# Designing a minibinder against a MarR family regulator

The target is a MarR family DNA-binding transcriptional regulator from Eubacteriales.

Target sequence: MLPILSYVQHYKKYHAARFEVASVQYGLNQLEIDILLFLHNNPDCRTASDICRYRGLAKSNVSAAVERLRARGVLTVSPAPDNRRQRLLGFAPDALPMVAVLADIQRCSLEPLFAGFTAQEQQTLQDYLRRMDANLLRELNKE

Starting binder: MSYRELRRVLFRVARMAARMAKKVKDKFERPLLRVLSAVARAEARKLGPGSSPSYLRSALNRFIRMVSIMKRRSKDPEARRVYAEMLRALRRLQ

Folding the sequences together gives this model.
């Protein structure tokens, strides 16, 4: 099996396991956790459409999850300053401690994956993955 | 069970989790113990005479599930004993 395919399978399982306790602690399902982490890690991506595009997720599932998070008071929705049809997602102030915990879990979960790598090797790998992901997004958008 | 009984147990769980977080060697388990402590303390502070019996049951069951998962996943023998003690205290209220 190609290493990238094996890595994807193993990482998916690893990621889900790392968030199992937090899912129960905060009453969040995996899609909700993924949405919150995406918004946290991508401050320039502030719409449900951005989430769908960059995560490859179905629009109906994302829309329902965003609404649940909004109704709970975790996410806020506001009109964009220069486009009143566009809805920008943000974090409610009371949710920031929870988002910080989720982000910390993610950061701690990634550290062991770089064991044995130099700082330069880590940077090079991140650059290559960013380039591969850009190519992948172009392929997904050909639909 | 009364809200006072659950509140007392949750404050105890919070203290036990905070103490264990200082001792556990696994750097990934430590943050989960800190979160358990914070969540248990926050829940305990919210309980009062207005807490419905169904809410108290739901909260109790949530903490039993949470600690059960943490115990199952832990490889630290002392932490596993602490989780077992937490579960005994929580389950007495079932």
């Amino acid at each position: 099996m190609l290493p990238i395919l094996s890595y994807v399978q193993h990482y998916k399982k690893y990621h889900a396991a790392r968030f199992e306790v937090a899912s129960v602690q905060y009453g969040l399902n995996q899609l909700e956790i993924d949405i919150l982490l995406f918004l946290h890690n991508n401050p320039d991506c502030r719409t449900a459409s951005d989430i769908c595009r960059y995560r490859g997720l179905a629009k109906s599932n994302v829309s329902a999850a965003v609404e649940r998070l909004r109704a709970r008071g975790v996410l806020t929705v506001s009109p964009a300053p220069d486009n009143r049809r566009q809805r920008l997602l943000g974090f409610a102030p009371d949710a920031l401690p929870m988002v910080a915990v989720l982000a910390d879990i993610q950061r701690c979960s990634l550290e062991p994956l770089f064991a044995g790598f130099t700082a330069q090797e880590q940077q090079t790998l991140q650059d290559y993955l960013r380039r591969m992901d850009a190519n992948l997004l172009r392929e997904l958008n050909k639909e | 069970m009364s809200y006072r009984e659950l509140r007392r147990v949750l404050f105890r769980v919070a203290r036990m989790a905070a103490r264990m977080a200082k001792k556990v060697k696994d750097k990934f388990e430590r943050p989960l113990l800190r979160v358990l402590s914070a969540v248990a303390r926050a829940e305990a502070r919210k309980l009062g005479p207005g807490s419905s019996p169904s809410y108290l049951r739901s909260a109790l069951n949530r903490f039993i599930r949470m600690v059960s998962i943490m115990k199952r996943r832990s490889k630290d023998p002392e932490a596993r004993r602490v989780y077992a003690e937490m579960l005994r205290a929580l389950r007495r209220l079932q």

Every structure and binding effect described here is computed, not measured.

## Trial 1

Binder Phe28 touches target Arg18 and Cys108, while binder Val35 meets target Gln25, Tyr26 and Val101. What happens with methionine in place of Phe28 and phenylalanine in place of Val35?

Result: Predicted affinity rises sharply, and this becomes the parent sequence. Met28 meets target Tyr14, Arg18 and Pro112, while Phe35 adds target Val21 and Ala22 to valine's contacts. The ring may fill this greasy patch better, though neither swap is tested alone.

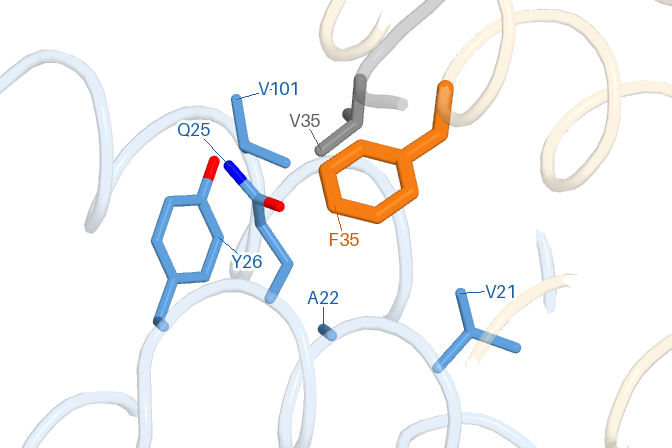
Phenylalanine (orange) in place of Val35 (gray), with target Val21, Ala22, Gln25, Tyr26 and Val101 (blue). Each close-up shows one of several predicted models, with close polar atoms joined by dashes; the text counts only contacts that most of the models share.

## Trial 2

Binder Arg62 hydrogen-bonds to target Gln25, Ile69 rests against target Glu20 and Val21, and Lys27 has no lasting contact. What follows from histidine in place of Lys27, tyrosine in place of Arg62 and valine in place of Ile69?

Result: Predicted affinity falls steeply, with no reliable model of the complex. Losing arginine's hydrogen bond or isoleucine's reach could contribute.

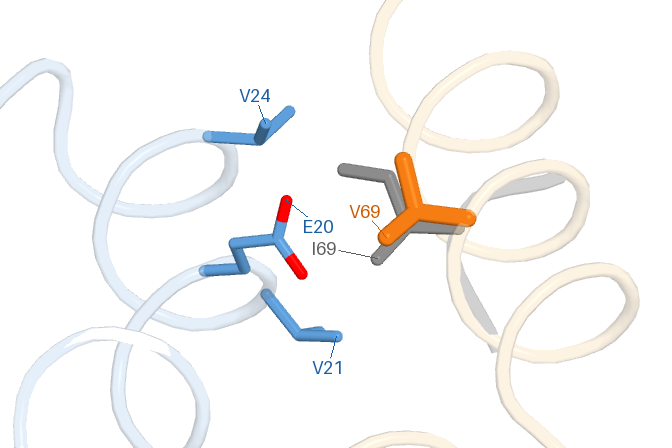
Valine in place of Ile69, near target Glu20, Val21 and Val24.

## Trial 3

Binder Met28 touches target Tyr14, Arg18 and Pro112; Arg62 touches target Val24 and Gln25. How about valine in place of Met28 and glutamine in place of Arg62?

Result: Predicted affinity falls greatly, and the binder's placement is uncertain. The shorter side chains may not reach their partners.

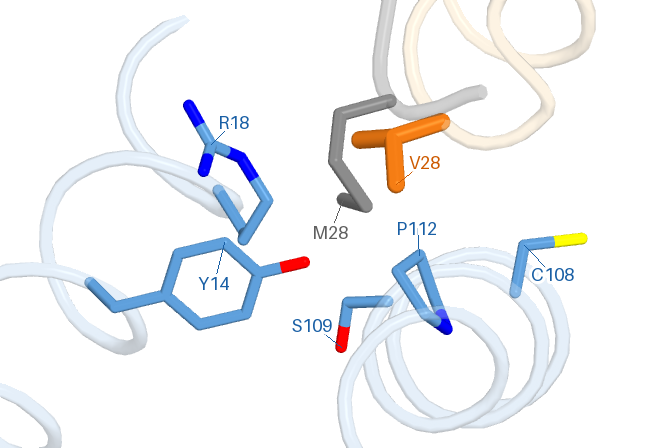
Valine in place of Met28, near target Tyr14, Arg18 and Pro112.

## Trial 4

Binder Phe35 and Ile69 share target Val21, and Arg62 bonds to target Gln25. What of methionine in place of Phe35, isoleucine in place of Arg62 and arginine in place of Ile69?

Result: There is a large fall in predicted affinity, and no trustworthy arrangement emerges. The swaps probably disturb both packing and hydrogen bonding.

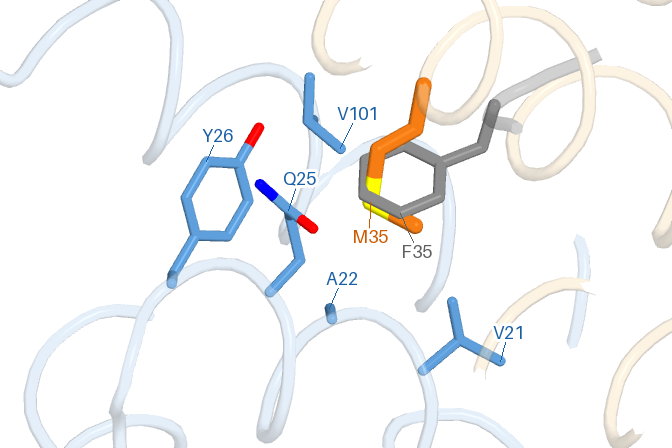
Methionine in place of Phe35, near target Val21, Tyr26 and Val101.

## Trial 5

Binder Leu32 only grazes target Arg18, while Ile69 covers target Glu20 and Val21. How does the design fare with isoleucine in place of Leu32 and histidine in place of Ile69?

Result: Predicted affinity falls sharply, leaving the contacts unresolved. Polar histidine may be a poor partner for the target's valine.

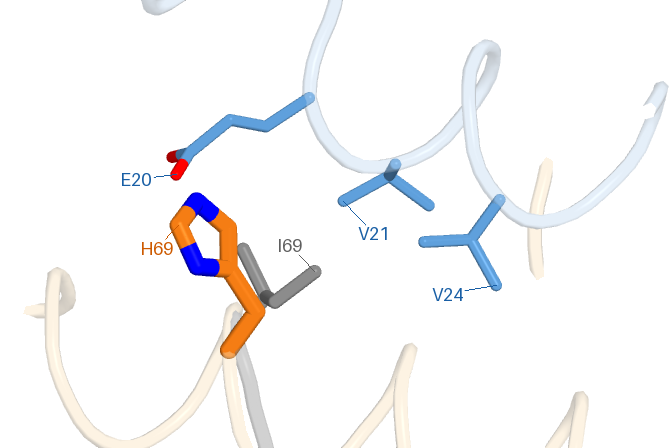
Histidine in place of Ile69, beside target Glu20, Val21 and Val24.

## Trial 6

Binder Val39 touches target Gln25, and Arg65 touches target Val24. What comes of alanine in place of Val39 and tyrosine in place of Arg65?

Result: Predicted affinity falls a long way. Both new residues keep the old partners, so the contacts do not explain the loss.

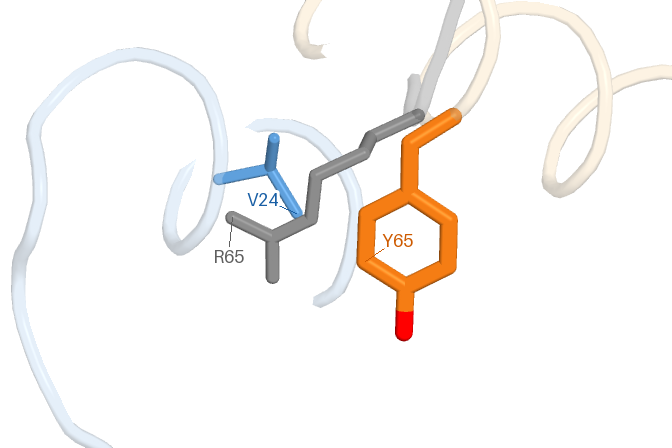
Tyrosine in place of Arg65, beside target Val24.

## Trial 7

Binder Met66 lies across target Val21, Val24 and Gln25, whereas binder Lys27 lacks a steady partner. What if we put tyrosine in place of Lys27 and arginine in place of Met66?

Result: Predicted affinity falls heavily, and the binder cannot be placed reliably. Burying a charge against valines would plausibly be costly.

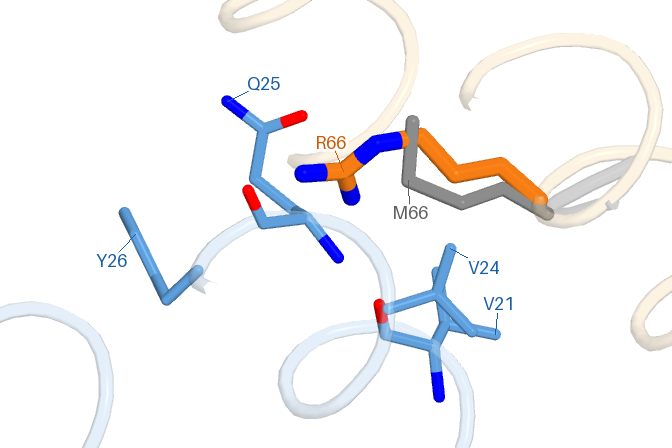
Arginine in place of Met66, near target Val21, Val24 and Gln25.

## Trial 8

Binder Arg72 forms a salt bridge with target Glu20, Met66 covers target valines, and Lys27 remains unengaged. What about arginine in place of Lys27, glutamine in place of Met66 and tyrosine in place of Arg72?

Result: A steep fall in predicted affinity comes with an uncertain complex. Tyrosine cannot keep the salt bridge, and glutamine may be too polar for the valines.

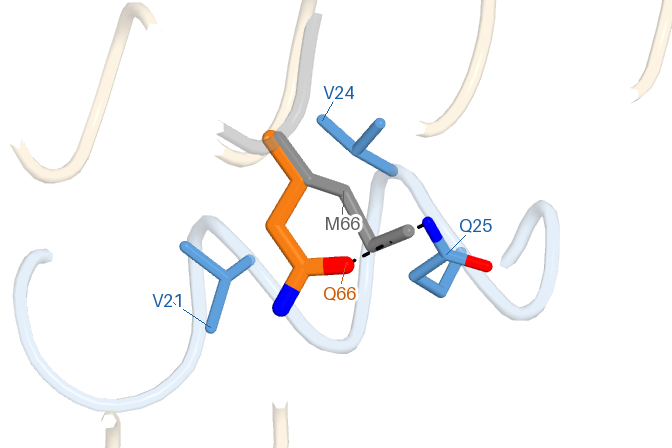
Glutamine in place of Met66, near target Val21, Val24 and Gln25.

## Trial 9

Binder Arg62 bonds to target Gln25; Arg73 pairs with target Glu20 but sits near the target's like-charged Arg18. What happens with phenylalanine in place of Arg62 and tyrosine in place of Arg73?

Result: Predicted affinity falls greatly, without a dependable binding geometry. Any relief from repulsion seems outweighed by the loss of polar contacts.

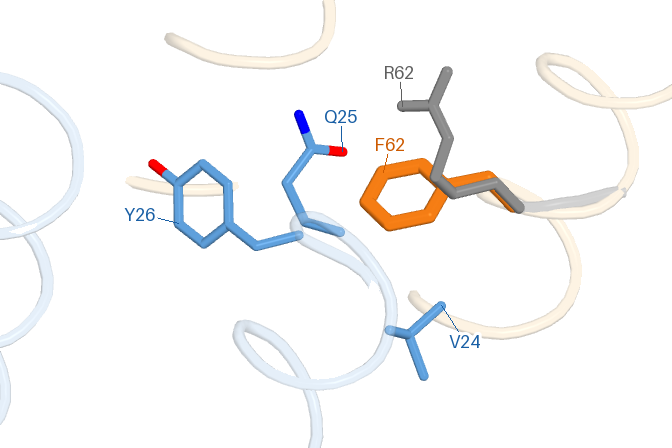
Phenylalanine in place of Arg62, near target Val24, Gln25 and Tyr26.

## Trial 10

Binder Pro31, Arg62 and Met70 touch target Cys108, Gln25 and Val21, respectively. What follows from tryptophan in place of both Pro31 and Met70, with asparagine in place of Arg62?

Result: Predicted affinity falls sharply, and the interface is ill-defined. The tryptophans may be too bulky, or asparagine too short.

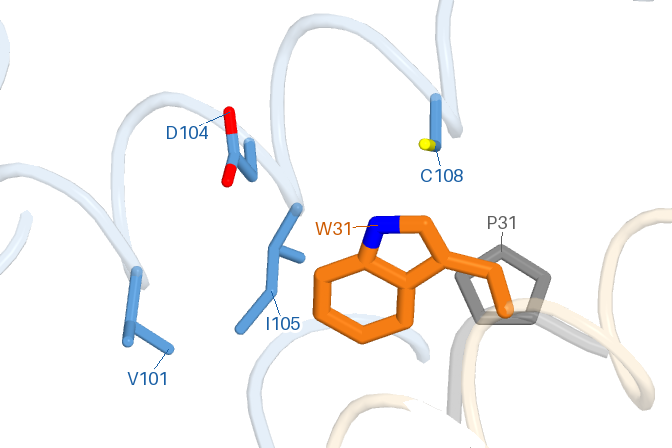
Tryptophan in place of Pro31, near target Asp104, Ile105 and Cys108.

## Trial 11

Binder Met28, Arg62 and Ile69 lean on target Arg18, Gln25 and Val21, respectively. How about phenylalanine in place of Met28, glutamate in place of Arg62 and valine in place of Ile69?

Result: Predicted affinity falls steeply, with no clear docking position. Charge reversal at 62 or reduced packing at 69 may be responsible, but the three swaps cannot be separated.

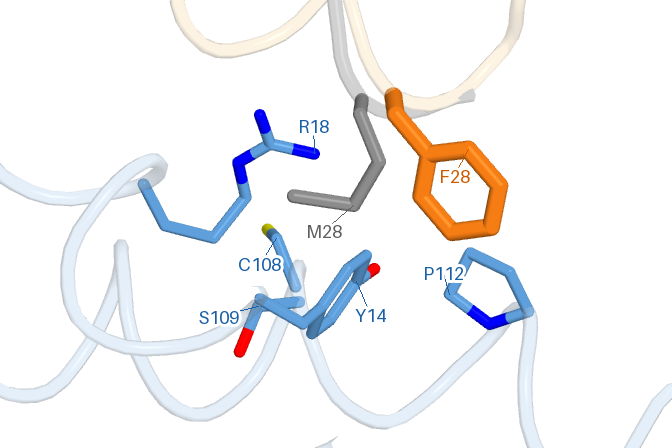
Phenylalanine in place of Met28, near target Tyr14, Arg18 and Pro112.

## Trial 12

Binder Met28 still meets target Tyr14, Arg18 and Pro112, and Arg62 meets target Val24 and Gln25. What of leucine in place of Met28 and glycine in place of Arg62?

Result: The fall in predicted affinity is large, and the modelled complex is unreliable. Glycine removes the hydrogen-bonding side chain and may also loosen the binder's third helix.

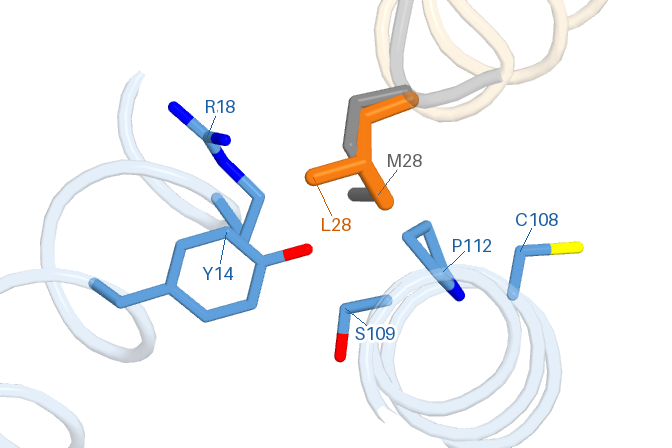
Leucine in place of Met28, near target Tyr14, Arg18 and Pro112.

## Trial 13

Phe11, in the binder's first helix, makes no consistent target contact, while Met28 lies against target Tyr14, Arg18 and Pro112. What comes of arginine in place of Phe11 and phenylalanine in place of Met28?

Result: Predicted affinity rises, and both swaps enter the parent sequence. Phe28 touches target Arg18, Ile105, Cys108 and Ser109, and binder Leu32 now reaches target Val21. The ring may fit this surface better, although Arg11, still without a partner, could help indirectly.

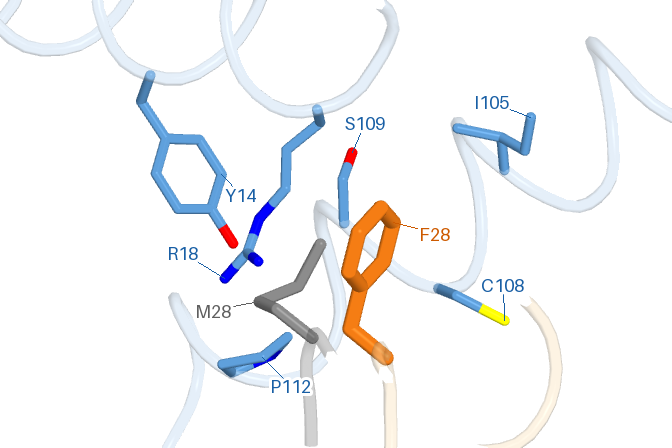
Phenylalanine in place of Met28, with target Arg18, Ile105, Cys108 and Ser109.

## Trial 14

Binder Leu32 and Ile69 contact target Val21, and Arg72 pairs with target Glu20. What if we put arginine in place of both Leu32 and Ile69, and histidine in place of Arg72?

Result: Predicted affinity falls heavily, and the binder's position is doubtful. Charges probably suit the valine poorly, and mostly neutral histidine is a weak salt-bridge partner.

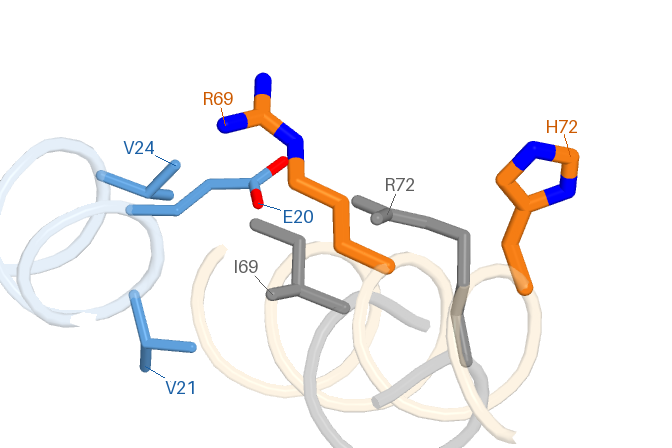
Arginine in place of Ile69 and histidine in place of Arg72, near target Glu20 and Val21.

## Trial 15

Binder Val39 touches target Gln25, while Ile69 and Arg72 both meet target Glu20. What about proline in place of Val39, leucine in place of Ile69 and alanine in place of Arg72?

Result: Predicted affinity falls greatly, and no convincing complex forms in the model. Proline may kink the binder's second helix, while alanine gives up a salt bridge.

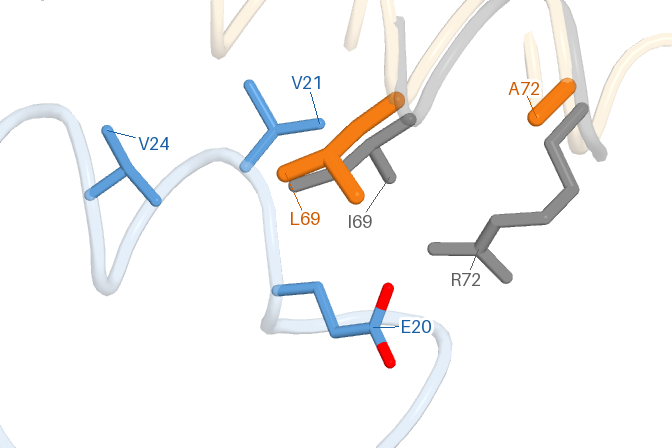
Leucine in place of Ile69 and alanine in place of Arg72, near target Glu20 and Val21.

## Trial 16

Binder Pro31 touches target Cys108; binder Met1 and Ala59 have no stable partners. What happens with glycine in place of Met1, phenylalanine in place of Pro31 and serine in place of Ala59?

Result: Predicted affinity rises, making this the parent sequence. Phe31 settles against target Asp104 and Ile105, while binder Phe28 loses target Cys108 and Ser109. The new ring's broader surface is a plausible cause, though the other swaps may contribute.

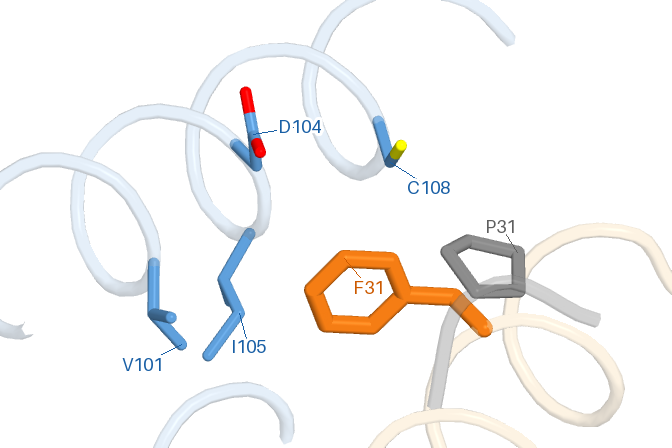
Phenylalanine in place of Pro31, near target Asp104, Ile105 and Cys108.

## Trial 17

Binder Phe35 sits among target Val21, Gln25, Tyr26 and Val101, and Arg62 bonds to that same glutamine. What follows from isoleucine in place of Phe35 and tyrosine in place of Arg62?

Result: Predicted affinity falls sharply, and the new contacts are uncertain. Isoleucine may underfill the patch, and tyrosine may miss the hydrogen bond.

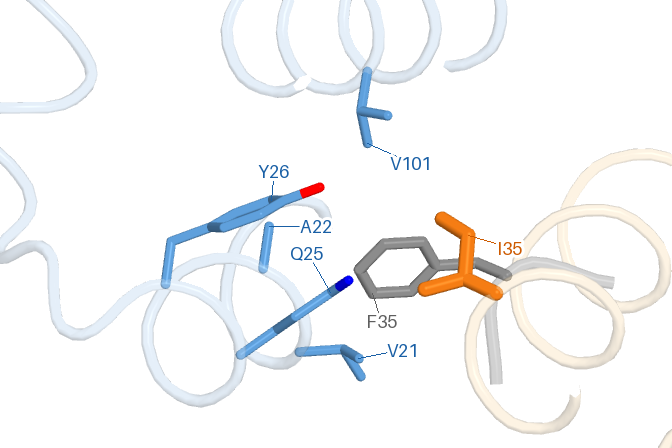
Isoleucine in place of Phe35, near target Val21, Tyr26 and Val101.

## Trial 18

Binder Phe31 rests on target Asp104 and Ile105, and Leu32 on target Val21. How about tyrosine in place of Phe31 and methionine in place of Leu32?

Result: Predicted affinity holds about steady, and the parent sequence stays. Tyr31 adds a hydrogen bond to target Asp104 and contact with target Cys108, while Met32 also reaches target Ile105. The bond may merely repay the cost of shedding water.

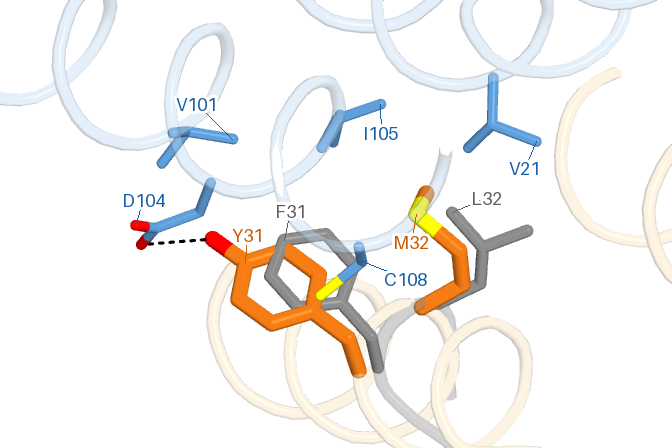
Tyrosine in place of Phe31 and methionine in place of Leu32, near target Val21, Asp104 and Ile105.

## What this target wants

The best design comes from trial 16 and builds on trials 1 and 13, with predicted affinity far above the start.

Final binder: GSYRELRRVLRRVARMAARMAKKVKDKFERFLLRFLSAVARAEARKLGPGSSPSYLRSSLNRFIRMVSIMKRRSKDPEARRVYAEMLRALRRLQ

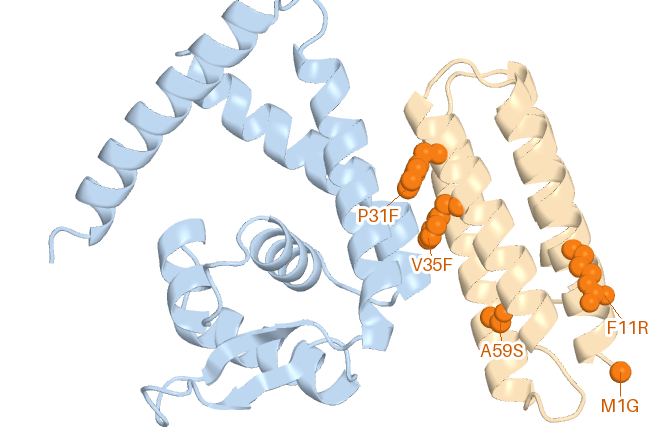
The final complex, with the target pale blue, the binder pale orange and side chains that differ from the start as orange spheres.

On the binder's second helix, the predictions favor aromatic rings: Phe28 against target Arg18 and Ile105, phenylalanine or perhaps tyrosine at 31 against target Asp104 and Ile105, and Phe35 among target Val21, Gln25, Tyr26 and Val101. They also favor nonpolar binder Leu32, Met66, Ile69 and Met70 around target Val21, and binder Val39 beside target Gln25.

Arginines on the third helix complete the modelled interface. Arg62 hydrogen-bonds to target Gln25, Arg65 lies on target Val24, and Arg72 and Arg73 pair with target Glu20.

The predictions disfavor charged or polar side chains around target Val21, and replacing Arg62, Ile69 or either salt-bridging arginine. Since every trial combines swaps, these preferences for single positions remain inferences.